Side-chain edits in a minibinder against Oenococcus oeni phosphoglycerate mutase

The target was the 2,3-bisphosphoglycerate-dependent phosphoglycerate mutase of Oenococcus oeni.

Target sequence: MSKLVLIRHGESTANHDNIFTGWTDVPLTEKGISQAHVAGKQLAHSGIDFDIVYTSMLQRAIITSYIILNEINQAWLPIVKSWRLNERHYGALRGLNKAETAQKYGDTQVREWRRSYTTVPPLLGHEESSERYLKLGIKEPLGESAEMSWKR

Starting minibinder, the first template: RRRTRTVDLDGDEVKVTVELDDDGKTLYVSLESEDELRVYRIDLDDPDEEIELAFVVLFEGVEVEID

Structure prediction before any mutation:
């Protein structure tokens, strides 16, 4: 492999609302869809031809890849969707507003949860895996450090 | 083989580290900003080295050349 292009997924509803998301499968906003089209048009203008796409199991990444591939006329490319590319699981922080969480627990604690390699977020008491992960024979985590998400 | 770059994404400085293991099977990606660290491991499974150019959708994006 000679080159790798890392593409940011378009804005999601959780990005818009400043919410910890993790494995929560939120959609792209209208702005996020537009961002994906802009990225696709820029790549098309450069004349780039890809051989393969890797993405997560989360729709914000998957739909971004679809939009880009359509813009560059490579919709036929193989796409590898891997749960290992999912954002790390934020445990009990999932669904919480980031600014409000910092107000409650302090900026230092939130920064540690977000930046530390080994710090685990508060765990969920219970989580039922969605059908997509059950079909793959995996159990959705209750929360992950960066280290745990990397090593899975 | 390892490459590190710092890029500006939406006003945030992001340090992007990409490493391909010696046998070309596993790609490691690290994205570090002031506020957040994201790390990924990607199983390329390309023993015949048929992939010349791949595209990966993550939270952060930048072009990285791997020799």
């Amino acid at each position: 492999m000679s080159k790798l292009v890392l593409i940011r997924h378009g804005e999601s509803t959780a990005n818009h609302d400043n919410i910890f998301t993790g494995w929560t499968d939120v959609p792209l906003t209208e702005k996020g869809i537009s961002q994906a089209h802009v990225a696709g048009k820029q790549l098309a203008h450069s004349g780039i031809d890809f051989d393969i796409v890797y993405t997560s199991m989360l729709q914000r990444a998957i739909i971004t890849s679809y939009i880009i591939l359509n813009e560059i006329n490579q919709a036929w490319l193989p796409i590898v969707k891997s749960w290992r590319l999912n954002e790390r699981h934020y445990g009990a922080l999932r669904g919480l507003n980031k600014a409000e969480t910092a107000q409650k627990y302090g900026d230092t604690q939130v920064r540690e949860w977000r930046r530390s390699y080994t710090t685990v977020p508060p765990l969920l008491g219970h989580e039922e895996s969605s059908e997509r992960y059950l079909k793959l024979g995996i159990k959705e985590p209750l929360g992950e450090s960066a280290e745990m998400s990397w090593k899975r | 083989r390892r490459r590190t770059r710092t890029v500006d994404l939406d006003g945030d400085e992001v340090k992007v580290t990409v490493e391909l293991d010696d046998d070309g099977k596993t790609l490691y990606v690290s994205l570090e900003s002031e506020d957040e660290l994201r790390v990924y491991r990607i199983d390329l499974d390309d023993p015949d080295e048929e992939i010349e150019l791949a595209f990966v959708v993550l939270f952060e994006g930048v072009e990285v050349e791997i020799d």

All structures and outcomes described here were predicted by computation, and none was measured.

The first mutant, Y40F/V57L/I66W, ranked worse than the template. It could not be placed reliably on the target, leaving the cause unclear. In the template, the binder's Tyr40 rested on target Leu85, Val57 sat among target His9, Ala61, Thr64 and Ser65, and Ile66 paired its backbone with target Ser2.

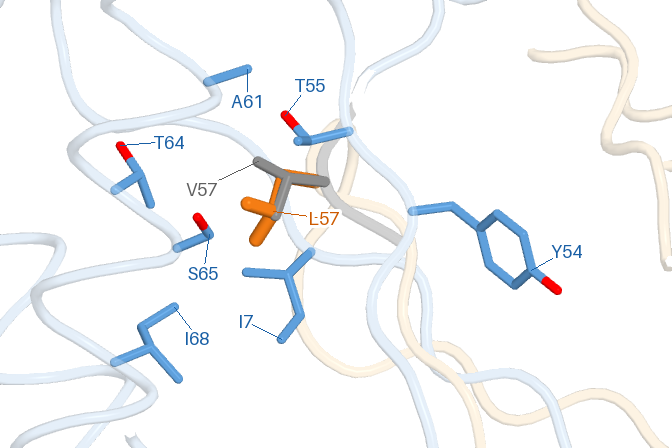
The V57L edit near target Ala61, Thr64 and Ser65, with the old side chain gray, the new one orange and target residues blue. These views use one predicted model apiece and draw its polar contacts as dashes; a bond that most other predictions lack is treated as absent in the text.

L9K/R38Q was predicted to strengthen binding and became the template. The binder's Arg38 had lacked a stable partner, whereas Gln38, in the fourth strand, hydrogen-bonded to the backbone of target Arg88. A neutral amide may suit this arginine-rich region better than another positive charge. Binder position 9 went from grazing target Arg8 to no lasting contact, though its contribution was not tested separately.

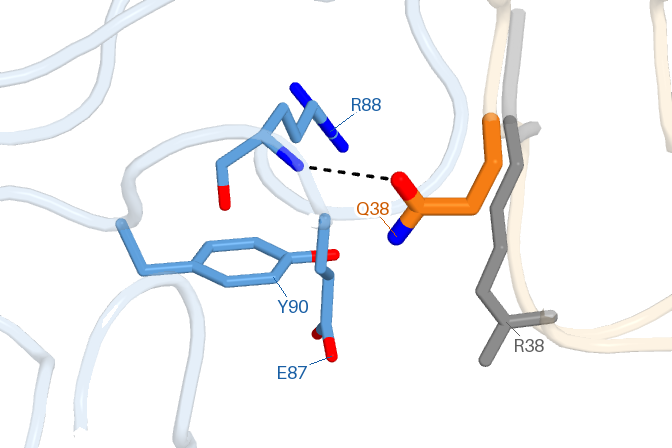
The R38Q edit with target Glu87, Arg88 and Tyr90.

The calculation disfavored Y28K/L58K. The binder's Lys28 kept tyrosine's contact with target Trp150 and added a hydrogen bond to target Tyr117. In the fifth strand, however, Leu58 had packed against target Leu6 and paired with the backbone of target Ile7 and His9, while Lys58 only brushed target Arg8. A charge at this hydrophobic position probably disturbed the strand pairing.

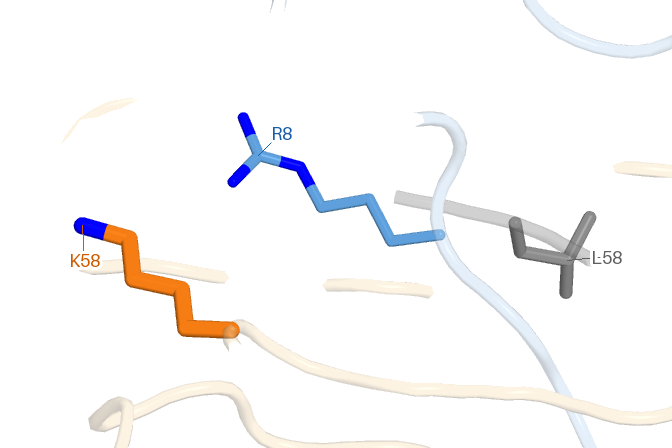
The L58K edit near target Arg8, with the old binder superposed on the new pose.

F55Y/E65F was expected to be a weaker binder. No dependable pose emerged for it. The binder's Phe55 had occupied a hydrophobic pocket lined by target Val5, Ile7, Phe50, Val53, Ile68 and Leu69, where an added hydroxyl might find neither room nor a partner. Replacing binder Glu65, which lay against target Lys3, may also have mattered.

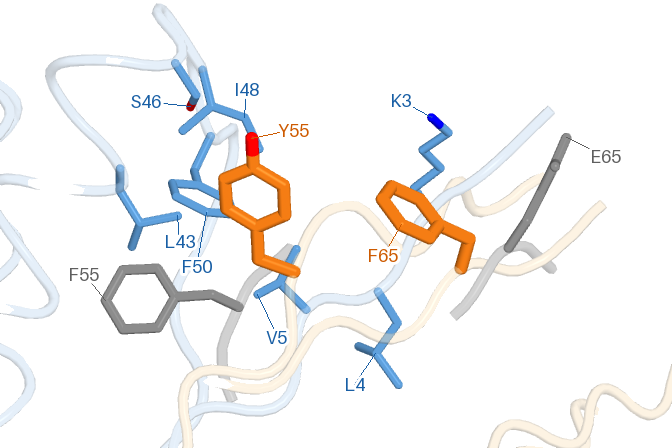
The F55Y and E65F edits near target Lys3, Val5 and Phe50, with the mutant superposed on the template's pose.

D35Y/E52Y/I66L ranked about level with the template, which was retained. These binder loop positions touched the target mainly through backbone hydrogen bonds: 35 to target Arg114, 52 to Lys3 and Asp51, and 66 to Ser2. Those bonds survived, which may explain the tolerance, although Leu66 lost isoleucine's contact with target Leu4.

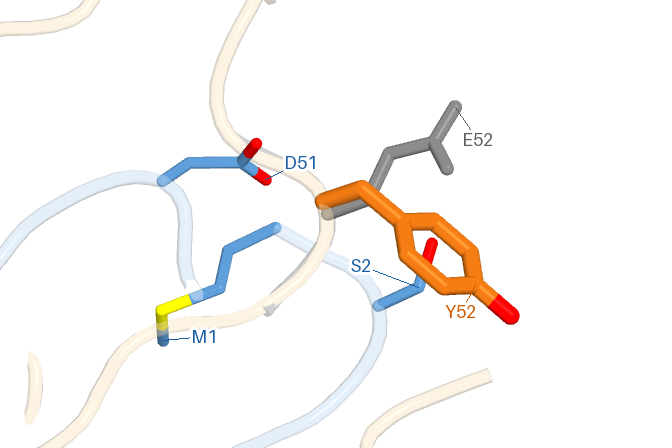
The E52Y edit with target Met1, Ser2 and Asp51.

For D35N/L58M/F59N, predicted binding was essentially unchanged. The binder's Met58 preserved both the packing on target Leu6 and the strand pairing, consistent with a need for a hydrophobic residue there. Binder Asn59 added a hydrogen bond to target His9, while Asn35 lost the one to target Arg114. These edits were not kept.

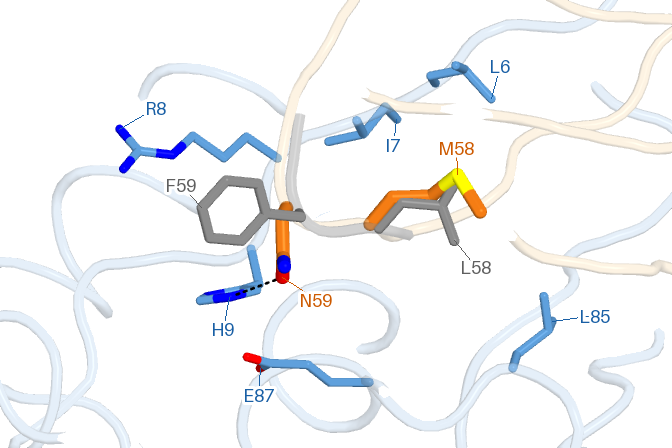
The L58M and F59N edits with target Leu6, Ile7, Arg8 and His9.

I42L/L53V was favored by the calculation, and both edits were carried forward. The binder's Leu42 lay against target Tyr54 and Leu85, as isoleucine had. Binder Val53 gave up leucine's contact with target Ile48 but still touched target Lys3 and Phe50 and paired with Asp51. The shorter, β-branched residue may have suited the fifth strand, but the contacts offered no clear explanation.

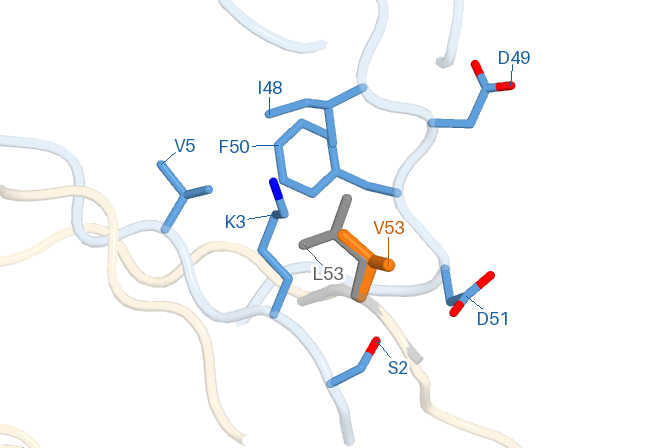
The L53V edit with target Lys3, Ile48, Phe50 and Asp51.

D35S/F55M/V57I was expected to be a stronger binder and replaced the template. The binder's Met55 held on to target Ile7, Phe50, Val53 and Ile68, while no longer touching Val5, Ser65 or Leu69. Binder Ile57 kept valine's contacts and extended them to target Ile7 and Thr55, and position 35 remained peripheral. A flexible side chain beside a slightly larger one may have fitted the hydrophobic surface better, though no edit could be credited alone.

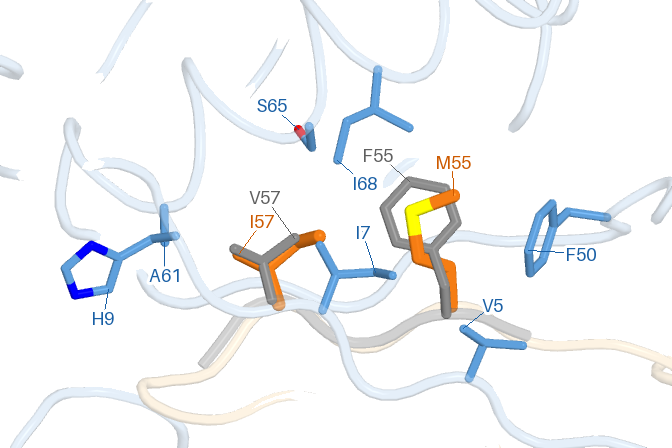
The F55M and V57I edits with target Ile7, Phe50, Ala61, Ser65 and Ile68.

M55Y was predicted to weaken binding greatly. The complex had no trustworthy pose. As a single edit, it showed that tyrosine was poorly tolerated at this binder position, presumably because the pocket around target Ile7, Phe50 and Ile68 could not accept a rigid ring with a polar tip.

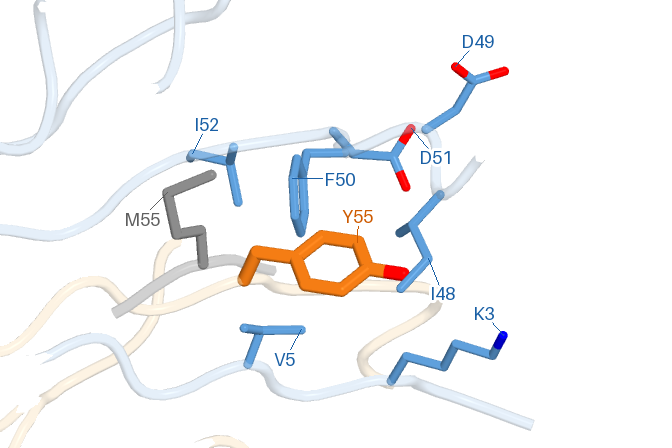
The M55Y edit near target Val5, Phe50 and Ile52.

E50D/M55H ranked far worse than the template. Binder position 50 hardly met target Asp51 with either acidic residue. The binder's His55 reached the same pocket residues as methionine, so the likely cost was burying polar ring nitrogens among hydrophobic groups. Nearby, binder Ile51 lost its backbone pairing with target Met1.

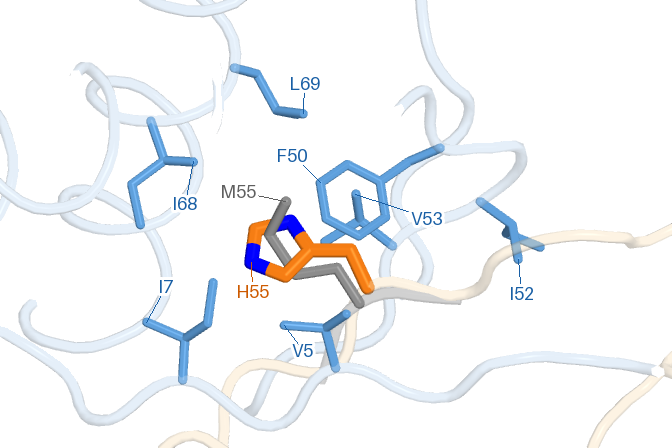
The M55H edit with target Ile7, Phe50, Val53 and Ile68.

The calculation strongly disfavored K9V/V53Q/M55Y. The binder's Val9 still touched target Arg8, without lysine's like charge. However, binder Gln53 lost the packing against target Lys3 and Phe50 and the strand pairing with Asp51, and Tyr55 made only glancing contacts. Tyrosine's failure to seat in the pocket agreed with the single mutant.

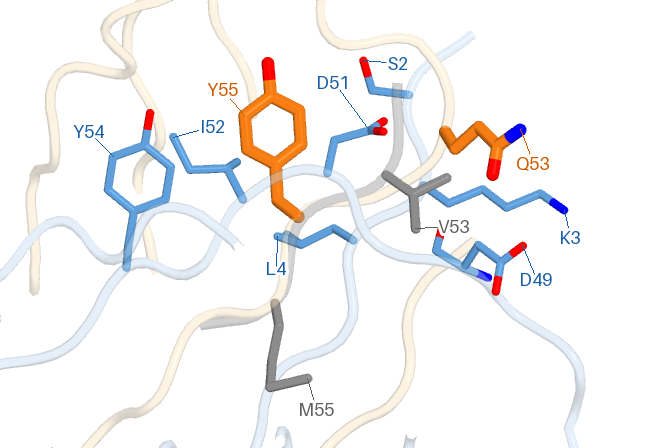
The M55Y and V53Q edits with target Lys3, Asp51, Ile52 and Tyr54.

L42A/L44Y was expected to be a much weaker binder. Both binder leucines had rested on target Tyr54. Ala42 reached only target Leu85, while Tyr44, in the following loop, still touched target Met1 and Tyr54 but lost a backbone hydrogen bond to the latter. Shrinking one side chain and enlarging the other probably spoiled the fit around the target's ring.

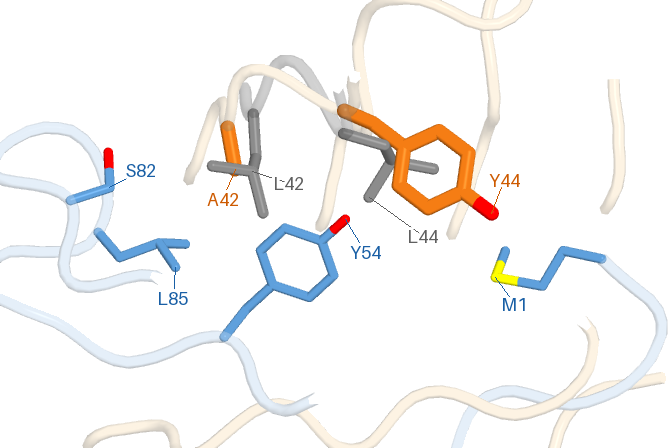
The L44Y and L42A edits with target Met1, Tyr54 and Leu85.

I66F was predicted to strengthen binding, and this mutant became the template. Near the binder's C-terminus, Ile66 had packed against target Ser2 and Leu4. Phe66 lay against Met1 and Ser2 instead and kept the backbone pairing, while binder Glu63 and Glu65 gained contacts with target Val5 and Lys3. The ring may have covered the target's N-terminus and steadied the adjoining sixth strand.

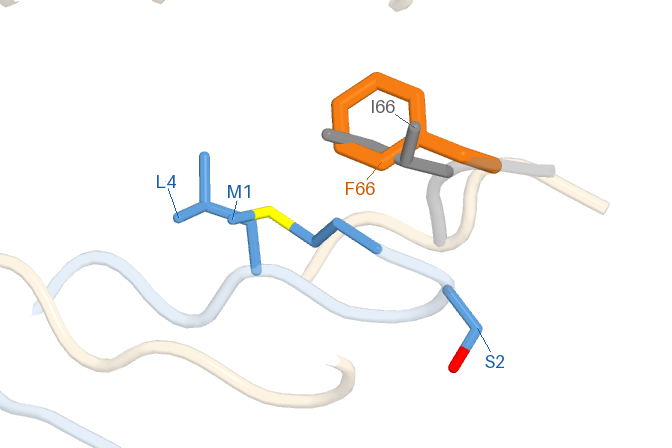
The I66F edit with target Met1, Ser2 and Leu4.

V39P/M55F ranked much worse. The binder's Pro39 retained valine's contacts with target Ala146, Ser149 and Trp150, and Phe55 filled the pocket as far as target Leu69, so the local contacts did not explain the result. Proline lacks a backbone NH and may have strained the fourth strand. Phenylalanine, although accommodated in earlier templates, might also have crowded binder Ile57.

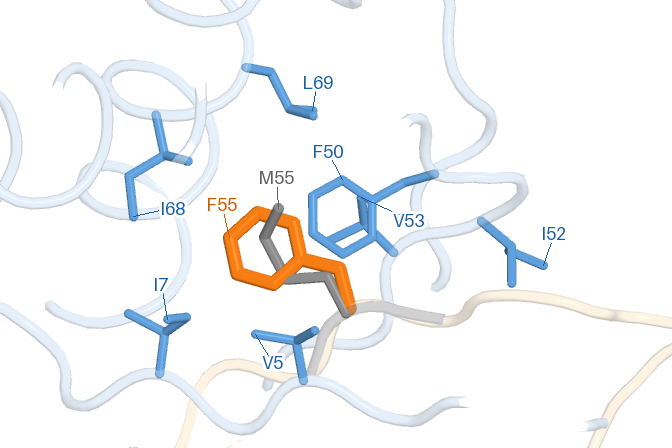
The M55F edit with target Ile7, Phe50, Ile68 and Leu69.

E32K was neither favored nor disfavored by the calculation and was not kept. It replaced a salt bridge between the binder's third strand and target Arg115 with a pair of nearby positive charges. The bridge apparently contributed little, perhaps because water screened it.

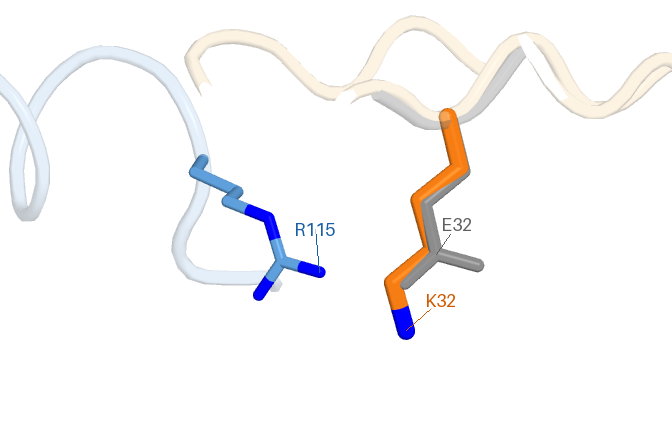
The E32K edit with target Arg115.

V53L/D67Q was predicted to weaken binding. The binder's Leu53 regained its contact with target Ile48, while neighboring Ala54 lost one with target Met1. The terminal binder residue, 67, only skimmed target Ser2 in either form. Together with I42L/L53V, this suggested a preference for valine at position 53, although neither mutant isolated it.

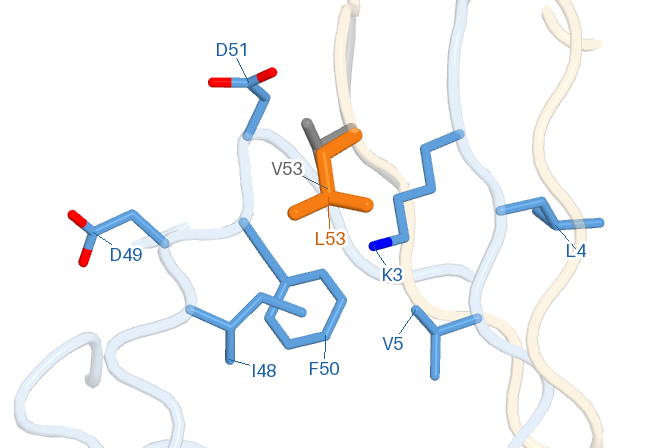
The V53L edit with target Lys3, Ile48, Phe50 and Asp51.

Y40I/L44A was strongly disfavored by the calculation. The binder's Ile40 still packed against target Leu85, as tyrosine had. Ala44, by contrast, lost target Met1 and scarcely reached Tyr54, giving up the backbone hydrogen bond too. Removing the leucine probably left a gap in this hydrophobic patch, though the edit at position 40 may have contributed.

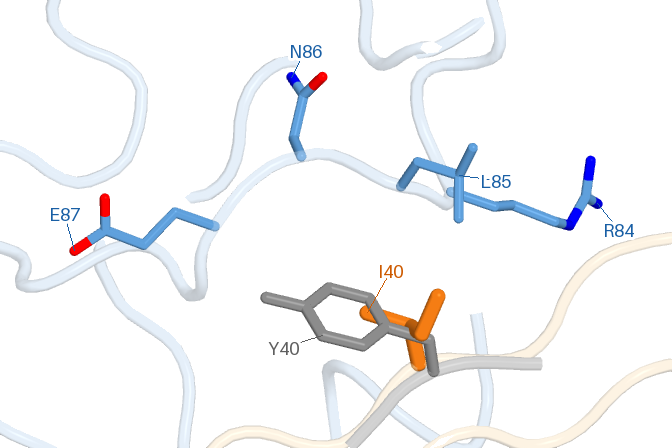
The Y40I edit with target Arg84, Leu85 and Glu87.

V56E was expected to be a far weaker binder. The binder's Val56, central to the fifth strand, had paired with the backbone of target Val5 and Ile7 and packed against Leu6 and Tyr54. Glu56 lost these contacts and appeared in a shifted pose, beside target His9 and Glu87 and salt-bridged to Arg60. The cost of burying a carboxylate most likely displaced the strand.

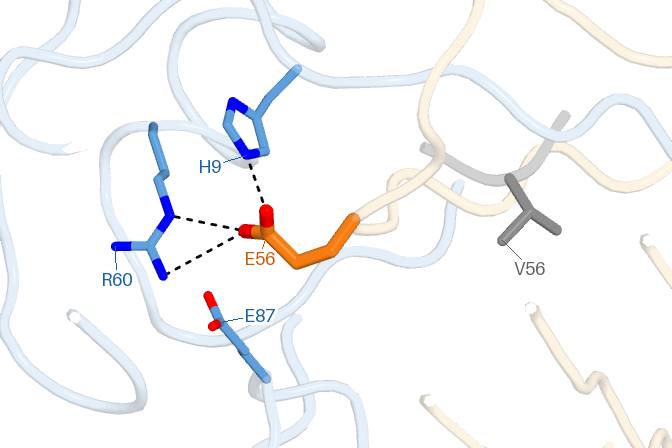
The V56E edit with target His9, Arg60 and Glu87, the old binder superposed on the new pose.

The best design overall was therefore the I66F mutant, which carried L9K/D35S/R38Q/I42L/L53V/F55M/V57I/I66F relative to the start. It ranked far better than the starting design, and its interface was predicted with confidence.

Final sequence: RRRTRTVDKDGDEVKVTVELDDDGKTLYVSLESESELQVYRLDLDDPDEEIEVAMVILFEGVEVEFD

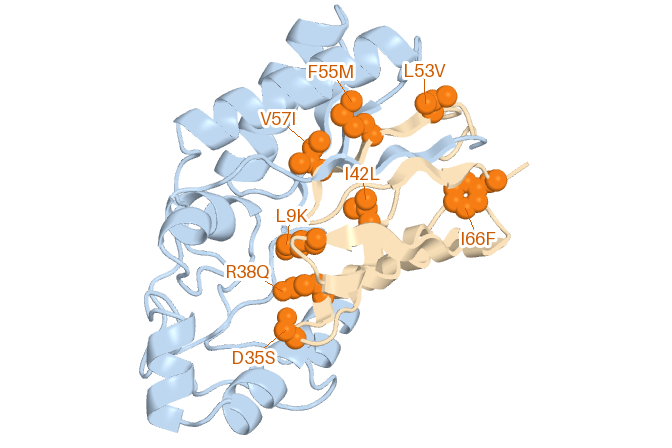
The final complex, with the target pale blue, the binder pale orange and side chains that differ from the start as orange spheres.

The predictions favored a binder whose fifth strand paired with target strands on both sides, along Lys3 to His9 and Asp51 to Tyr54, and presented hydrophobic side chains to them. The best combination had valine at binder positions 53 and 56, methionine at 55 in the pocket of target Ile7, Phe50, Val53 and Ile68, isoleucine at 57, and leucine at 58, where methionine also seemed tolerated. Around this core, the calculations favored designs with leucines at binder positions 42 and 44 against target Tyr54, glutamine at 38 near target Arg88, and phenylalanine at 66 over target Met1. Binder positions 32, 35, 52 and 59 appeared more permissive.

The clearest things to avoid were tyrosine at binder position 55 and a negative charge at 56. Mutants with several edits also argued, less directly, against histidine at 55, lysine at 58, proline at 39 and large changes of size at 42 or 44. In these models, a well-fitted hydrophobic strand mattered more than an individual salt bridge.